# Side-chain swaps in a minibinder against a Hexacorallia RGS domain-containing protein

The target was an RGS domain-containing protein from Hexacorallia.

Target sequence: METAKDNKYNPKPSREEVQEWGISFEKLLTSKTGVKIFHDFLKSQYSEENLLFWLAVEKLKKETDQATFKELAQSIYRDYLSAESPKEVSIDHKTRQHIEEVLEEPDQTVYDNAQRHVYYVMYQDCYPRFIVSNVFKALLISND

Starting binder sequence: MKKYSDEELYDIFAKIFGNLLKIKEELKKRYEGDEEYEEFRSSIDEQFKESFKEFLKLVKENN

Nothing here was measured in the laboratory: all structures and binding effects are computational predictions.

## Step 1: Histidine in place of Leu21

With histidine in place of Leu21, in the binder's first helix, predicted binding was far weaker. The leucine had rested against the target's Pro128, whereas the variant had no reliable placement on the target. A proline ring offers a nonpolar surface, which probably suited leucine better than the polar ring of histidine. The starting design remained the incumbent, the best so far.

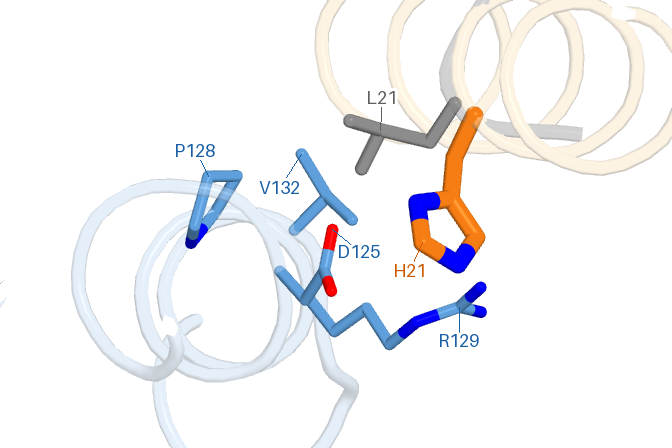
Histidine in place of Leu21 (old side chain gray, new orange, target residues blue), laid onto the earlier pose near the target's Asp125, Pro128, Arg129 and Val132. These views use one predicted model apiece and draw its polar contacts as dashes; the discussion ignores those that don't recur across predictions.

## Step 2: Methionine in place of Phe48

Methionine in place of Phe48, in the binder's second helix, made predicted binding far stronger. The phenylalanine had covered the target's Pro128, Ile131 and Val132, while methionine touched only Pro128. However, the binder's Phe13 now reached Ile131, and its Phe17 gained Pro128 and Ile131. In exchange, the binder's Tyr10 lost its contact with Val132 and its hydrogen bond to the Ser133 backbone, and Phe52 left Ile131.

A slimmer, flexible side chain may have let the first helix's aromatic rings settle onto this hydrophobic patch. A swap is best judged across the whole interface, since its neighbors can gain what it gives up. This design became the incumbent.

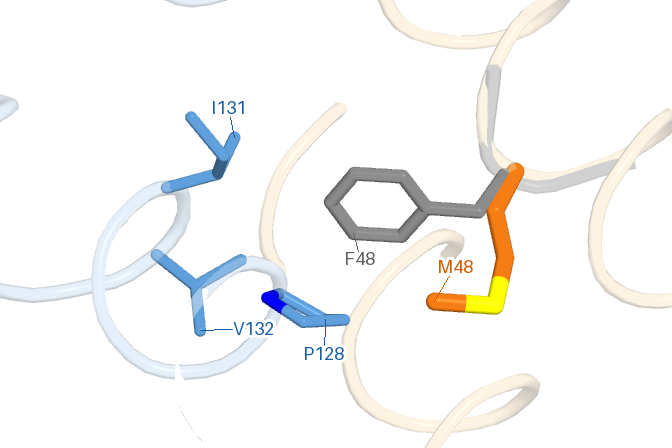
Methionine in place of Phe48, with the target's Pro128, Ile131 and Val132.

## Step 3: Tyrosine in place of Glu25, lysine in place of Phe52

The design with tyrosine in place of Glu25 and lysine in place of Phe52 ranked far lower. In the incumbent, Glu25 formed a salt bridge with the target's Arg129, and Phe52, on the second helix, nestled among the target's Gln19, Gly22, Ile23, Phe136 and Leu140. The variant yielded no trustworthy complex. Removing a charge pair and putting a charge into a largely nonpolar site were both plausible costs, but they could not be separated. Neither swap was kept.

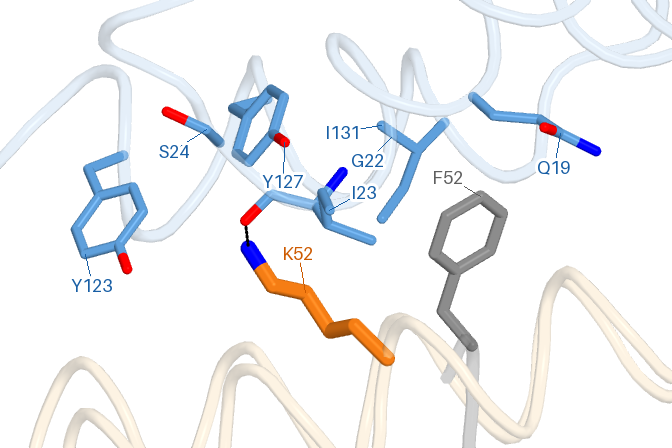
Lysine in place of Phe52, with target residues including Gln19, Gly22, Ile23 and Ile131.

## Step 4: Histidine in place of Leu21, tyrosine in place of Phe52

Combining histidine in place of Leu21 with tyrosine in place of Phe52 was predicted to be very damaging. Histidine retained the target's Pro128 but lost the leucine's contact with Arg129. Tyrosine stayed against Gly22, touched Ile131 and hydrogen-bonded to its backbone, but gave up Gln19, Ile23, Phe136 and Leu140.

Elsewhere in the binder, Tyr10 and Leu56 gained contacts, while Phe13, Lys24 and Met48 lost theirs. The new hydrogen bonds apparently did not repay the lost packing, although the histidine alone might have accounted for the decline. The incumbent stood.

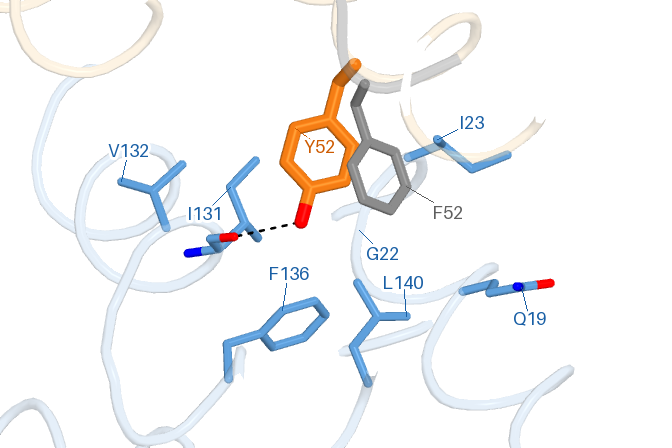
Tyrosine in place of Phe52, with target residues including Gly22, Ile23, Ile131, Phe136 and Leu140.

## Step 5: Arginine in place of Lys28

Arginine in place of Lys28, on the first helix, was predicted to weaken binding sharply. The lysine had formed a salt bridge with the target's Asp125, and the variant could not be positioned with confidence. Arginine preserves the positive charge, so the contacts offered no clear reason for so large a loss. The swap was set aside.

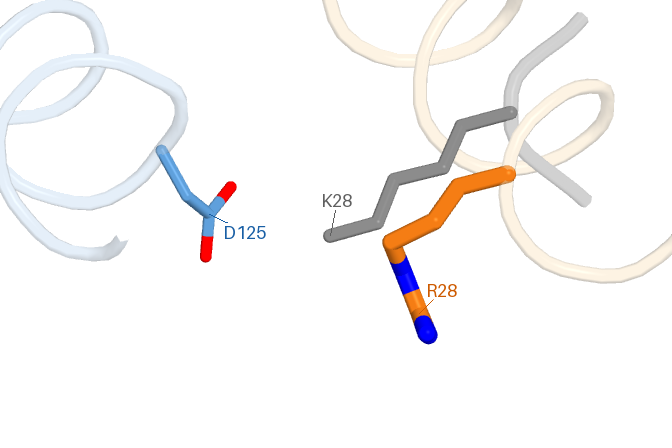
Arginine in place of Lys28, with the target's Asp125.

## Step 6: Histidine in place of Leu21

Histidine in place of Leu21, now alone on the Met48 incumbent, ranked far lower. Leucine had lain against the target's Pro128 and Arg129, and without it no dependable binding arrangement emerged. Seeing this on both backgrounds supported the inference that the site preferred an aliphatic side chain to a polar ring. Leucine stayed.

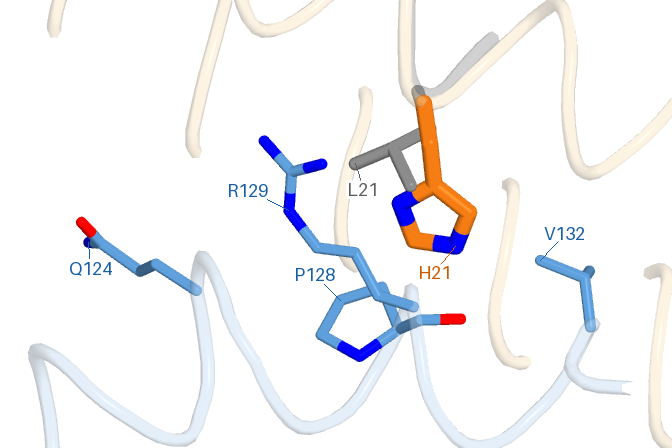
Histidine in place of Leu21, laid onto the earlier pose beside the target's Gln124, Pro128, Arg129 and Val132.

## Step 7: Alanine in place of Lys24, threonine in place of Glu25

Alanine in place of Lys24 and threonine in place of Glu25 were together predicted to be tolerated, ranking about level with the incumbent. Alanine lost the lysine's hydrogen bond to the backbone of the target's Gln124, and threonine replaced the salt bridge to Arg129 with a hydrogen bond.

Meanwhile, the binder's Arg41 bonded to the Gln124 backbone, Glu38 to the target's Tyr120, and Tyr10 to the Ser133 backbone. The binder's Phe17 came away from Pro128, Ile131 and Val132. These gains and losses may have balanced, suggesting that the polar contacts had substitutes. With no clear advantage, the pair was not adopted.

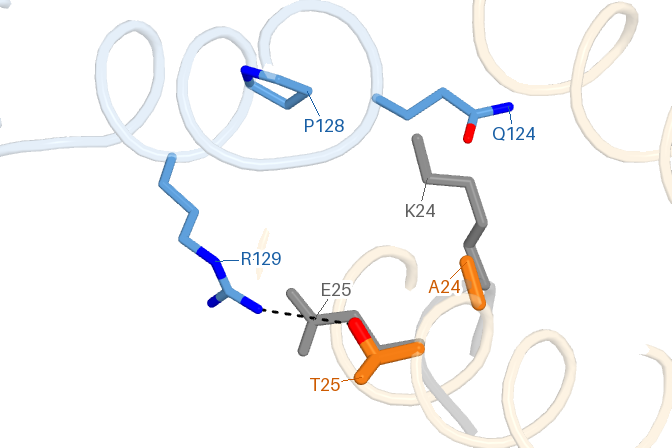
Alanine in place of Lys24 and threonine in place of Glu25, with the target's Gln124, Pro128 and Arg129.

## Step 8: Tryptophan in place of Phe17, aspartate in place of Glu25

Predicted binding was much weaker with tryptophan in place of Phe17 and aspartate in place of Glu25. Phe17 had spanned the target's Pro128, Ile131 and Val132, and Glu25 had paired with Arg129. The variant's placement was uncertain. Tryptophan may have crowded the patch, or aspartate may have reached Arg129 poorly, though short threonine had managed a hydrogen bond there. Both swaps were dropped.

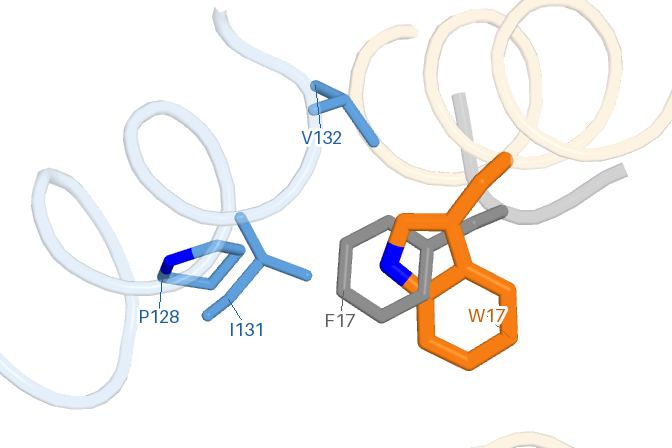
Tryptophan in place of Phe17, laid onto the earlier pose against the target's Pro128, Ile131 and Val132.

## Step 9: Leucine in place of Asp11

Leucine in place of Asp11, early in the first helix, was expected to hurt binding badly. Aspartate had made a salt bridge with the target's Lys137, which uncharged leucine cannot do, and no convincing complex was obtained. This single swap suggested that an acidic partner for Lys137 mattered here, and Asp11 was retained.

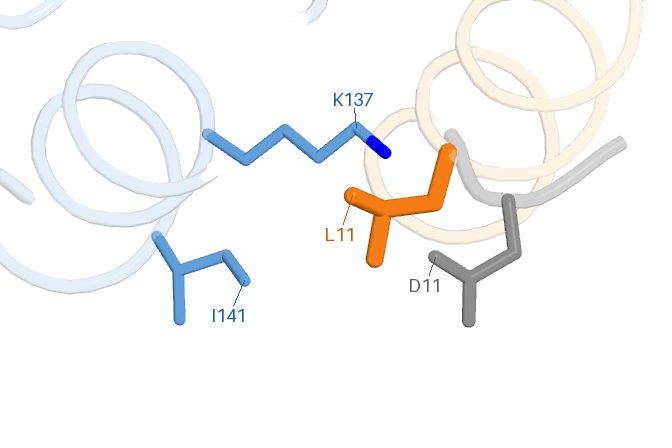
Leucine in place of Asp11, with the target's Lys137 and Ile141.

## Step 10: Asparagine in place of Lys24

The design carrying asparagine in place of Lys24 ranked far below the incumbent. Lysine had hydrogen-bonded to the backbone of the target's Gln124, while the variant had no reliable pose. Losing that bond was an incomplete explanation, because alanine had been tolerated alongside Thr25. Asparagine's poorer fit to helices, compared with lysine or alanine, may have contributed. Lysine stayed.

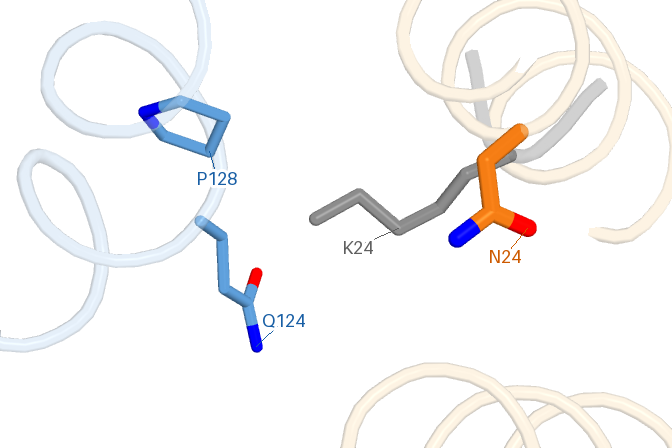
Asparagine in place of Lys24, laid onto the earlier pose near the target's Gln124 and Pro128.

## Step 11: Leucine in place of Ala14

Leucine in place of Ala14, on the first helix, was predicted to be highly damaging. Alanine had only grazed the target's Val132, and the bulkier variant could not be placed reliably. A light contact need not mean spare room: the small methyl group may have been what let the helix lie close. The incumbent was unchanged.

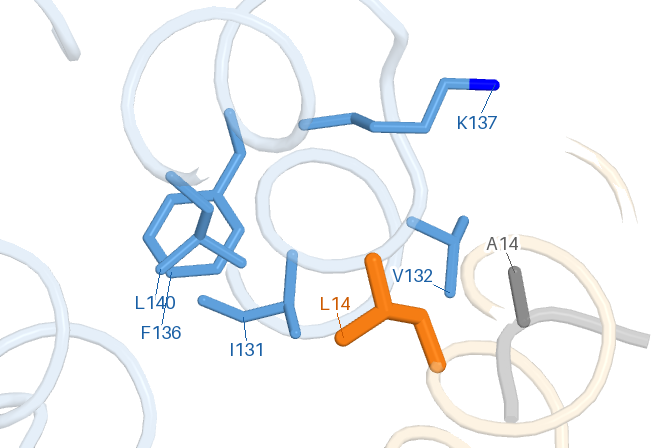
Leucine in place of Ala14, with the target's Ile131, Val132, Phe136, Lys137 and Leu140.

## Step 12: Isoleucine in place of both Tyr10 and Phe52

Putting isoleucine in place of both Tyr10 and Phe52 left predicted binding far weaker. Tyr10 had hydrogen-bonded to the backbone of the target's Ile131 and leaned on Lys137, Leu140 and Ile141, whereas its replacement touched only Val132. Ile52 kept Gly22 and Phe136 and gained Ile131, but lost Gln19, Ile23 and Leu140.

The binder also sat differently on the target. Branched isoleucine probably could not reproduce the reach of the aromatic rings, though neither swap could be singled out. Neither was carried forward.

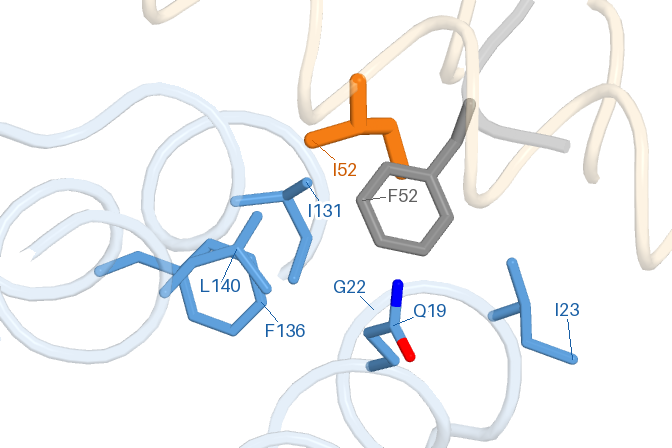
Isoleucine in place of Phe52, with the target's Gln19, Gly22, Ile23, Ile131, Phe136 and Leu140.

## Step 13: Leucine in place of Phe13, tyrosine in place of Lys28

Together, leucine in place of Phe13 and tyrosine in place of Lys28 were expected to hurt considerably. Phe13 had pressed against the target's Ile131 and Lys28 had paired with Asp125, but the variant gave no credible arrangement. Shorter leucine may have fallen short of Ile131, although the tyrosine could also have been responsible. The incumbent held.

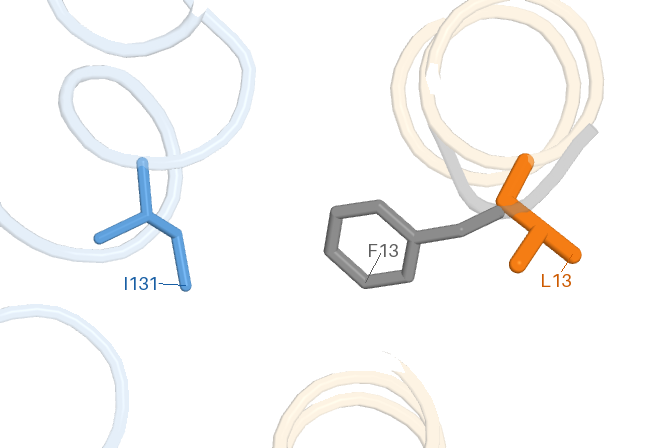
Leucine in place of Phe13, with the target's Ile131.

## Step 14: Glycine in place of Asp6

With glycine in place of Asp6, the design ranked much lower. Aspartate had only brushed the target's Arg15 and Ile141, which hardly explained why the variant lacked a dependable pose. Flexible glycine may have loosened the start of the first helix, where an acidic residue is often stabilizing. Asp6 was kept.

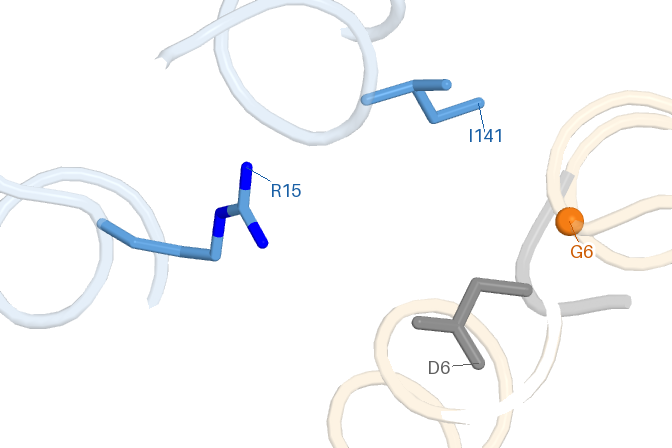
Glycine in place of Asp6, with the target's Arg15 and Ile141.

## Step 15: Glutamate in place of Asp6, tyrosine in place of Leu21

Glutamate in place of Asp6, paired with tyrosine in place of Leu21, was predicted to weaken binding greatly. Asp6 had lightly touched the target's Arg15 and Ile141, and Leu21 had sat against Pro128 and Arg129. The variant's position was unresolved. Another ring at position 21 echoed the histidine results, but the glutamate's share was unknown. Both swaps were discarded.

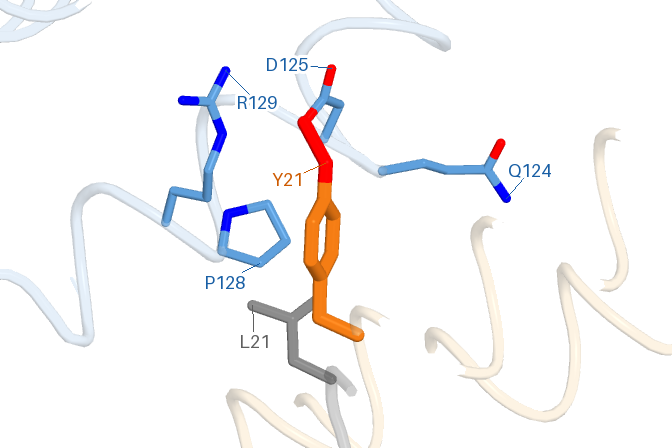
Tyrosine in place of Leu21, with the target's Gln124, Asp125, Pro128 and Arg129.

## Step 16: Valine in place of Glu7, isoleucine in place of Leu56

Valine in place of Glu7 and isoleucine in place of Leu56 gave far weaker predicted binding. Glu7 had lain along the target's Lys137 and formed a salt bridge with it, while Leu56, on the second helix, met Gln19 and Ile23. No reliable complex emerged. Valine removed a negative charge, and both new side chains branch close to the backbone, which suits helices less well, so either could have contributed. The incumbent remained.

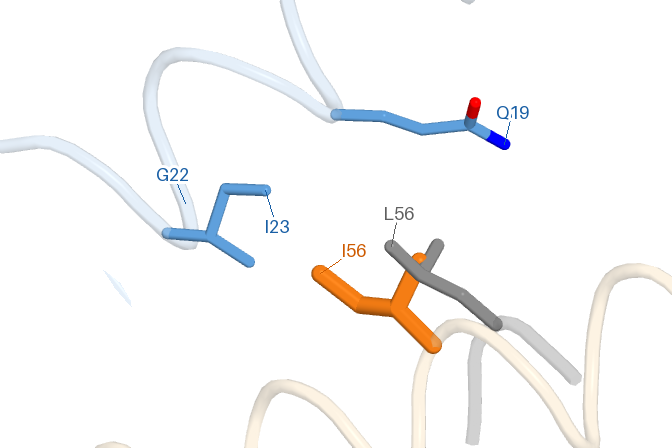
Isoleucine in place of Leu56, with the target's Gln19, Gly22 and Ile23.

## Step 17: Lysine in place of Leu20, arginine in place of Lys28

Lysine in place of Leu20, together with arginine in place of Lys28, was predicted to strengthen binding. Neither leucine nor lysine at position 20, on the first helix, made lasting contact with the target, and Arg28 did not maintain the salt bridge to Asp125. The contacts therefore did not explain the gain.

Arg28 alone had ranked far lower on the same incumbent, so Lys20 appeared to change the result, perhaps indirectly, though it was never tried by itself. The pair was carried forward as the new incumbent.

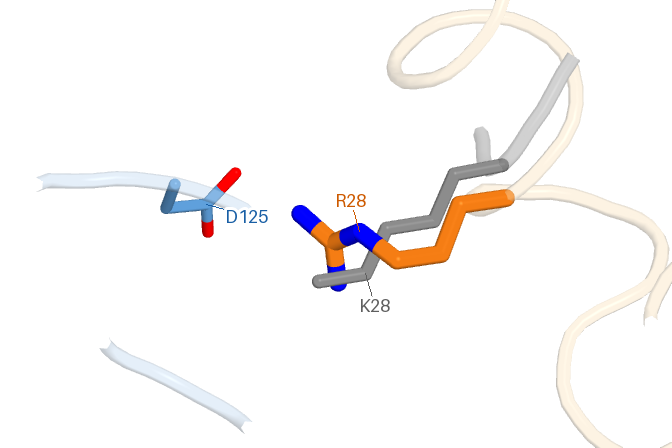
Arginine in place of Lys28, with the target's Asp125.

## The resulting design

The best design overall carried lysine in place of Leu20, arginine in place of Lys28 and methionine in place of Phe48. It ranked far higher than the starting design, and its interface was modelled with confidence.

Final binder sequence: MKKYSDEELYDIFAKIFGNKLKIKEELRKRYEGDEEYEEFRSSIDEQMKESFKEFLKLVKENN

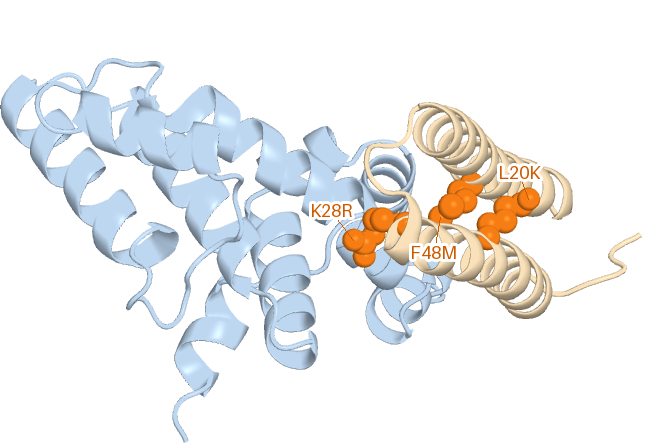
The whole final complex, with the target pale blue, the binder pale orange and the side chains that differ from the start as orange spheres.

## What this target wants from a binder

The predictions favored nonpolar cover for the target's Pro128, Ile131 and Val132, shared among the binder's aromatic Phe13 and Phe17, small Ala14, aliphatic Leu21 and flexible Met48. The binder's Phe52, flanked by Phe55 and Leu56, covered the adjoining surface around the target's Ile23, Phe136 and Leu140. Tyr10 supplied both a ring against Leu140 and Ile141 and a hydrogen bond to the Ile131 backbone. The support for these aromatic residues came from contacts and paired swaps, so their individual importance remained uncertain.

The favored designs also offered acidic side chains to the target's Lys137, from Glu7 and, with firmer evidence, Asp11. Polar contacts with the target's Gln124 and Arg129 appeared more adaptable, and the salt bridge to Asp125 was dispensable when Lys20 and Arg28 came together.

In the binder, the predictions argued against glycine at position 6, leucine at 11 or 14, histidine at 21, asparagine at 24 and arginine at 28 without Lys20. More tentatively, they discouraged replacing the rings at positions 10, 13, 17 and 52.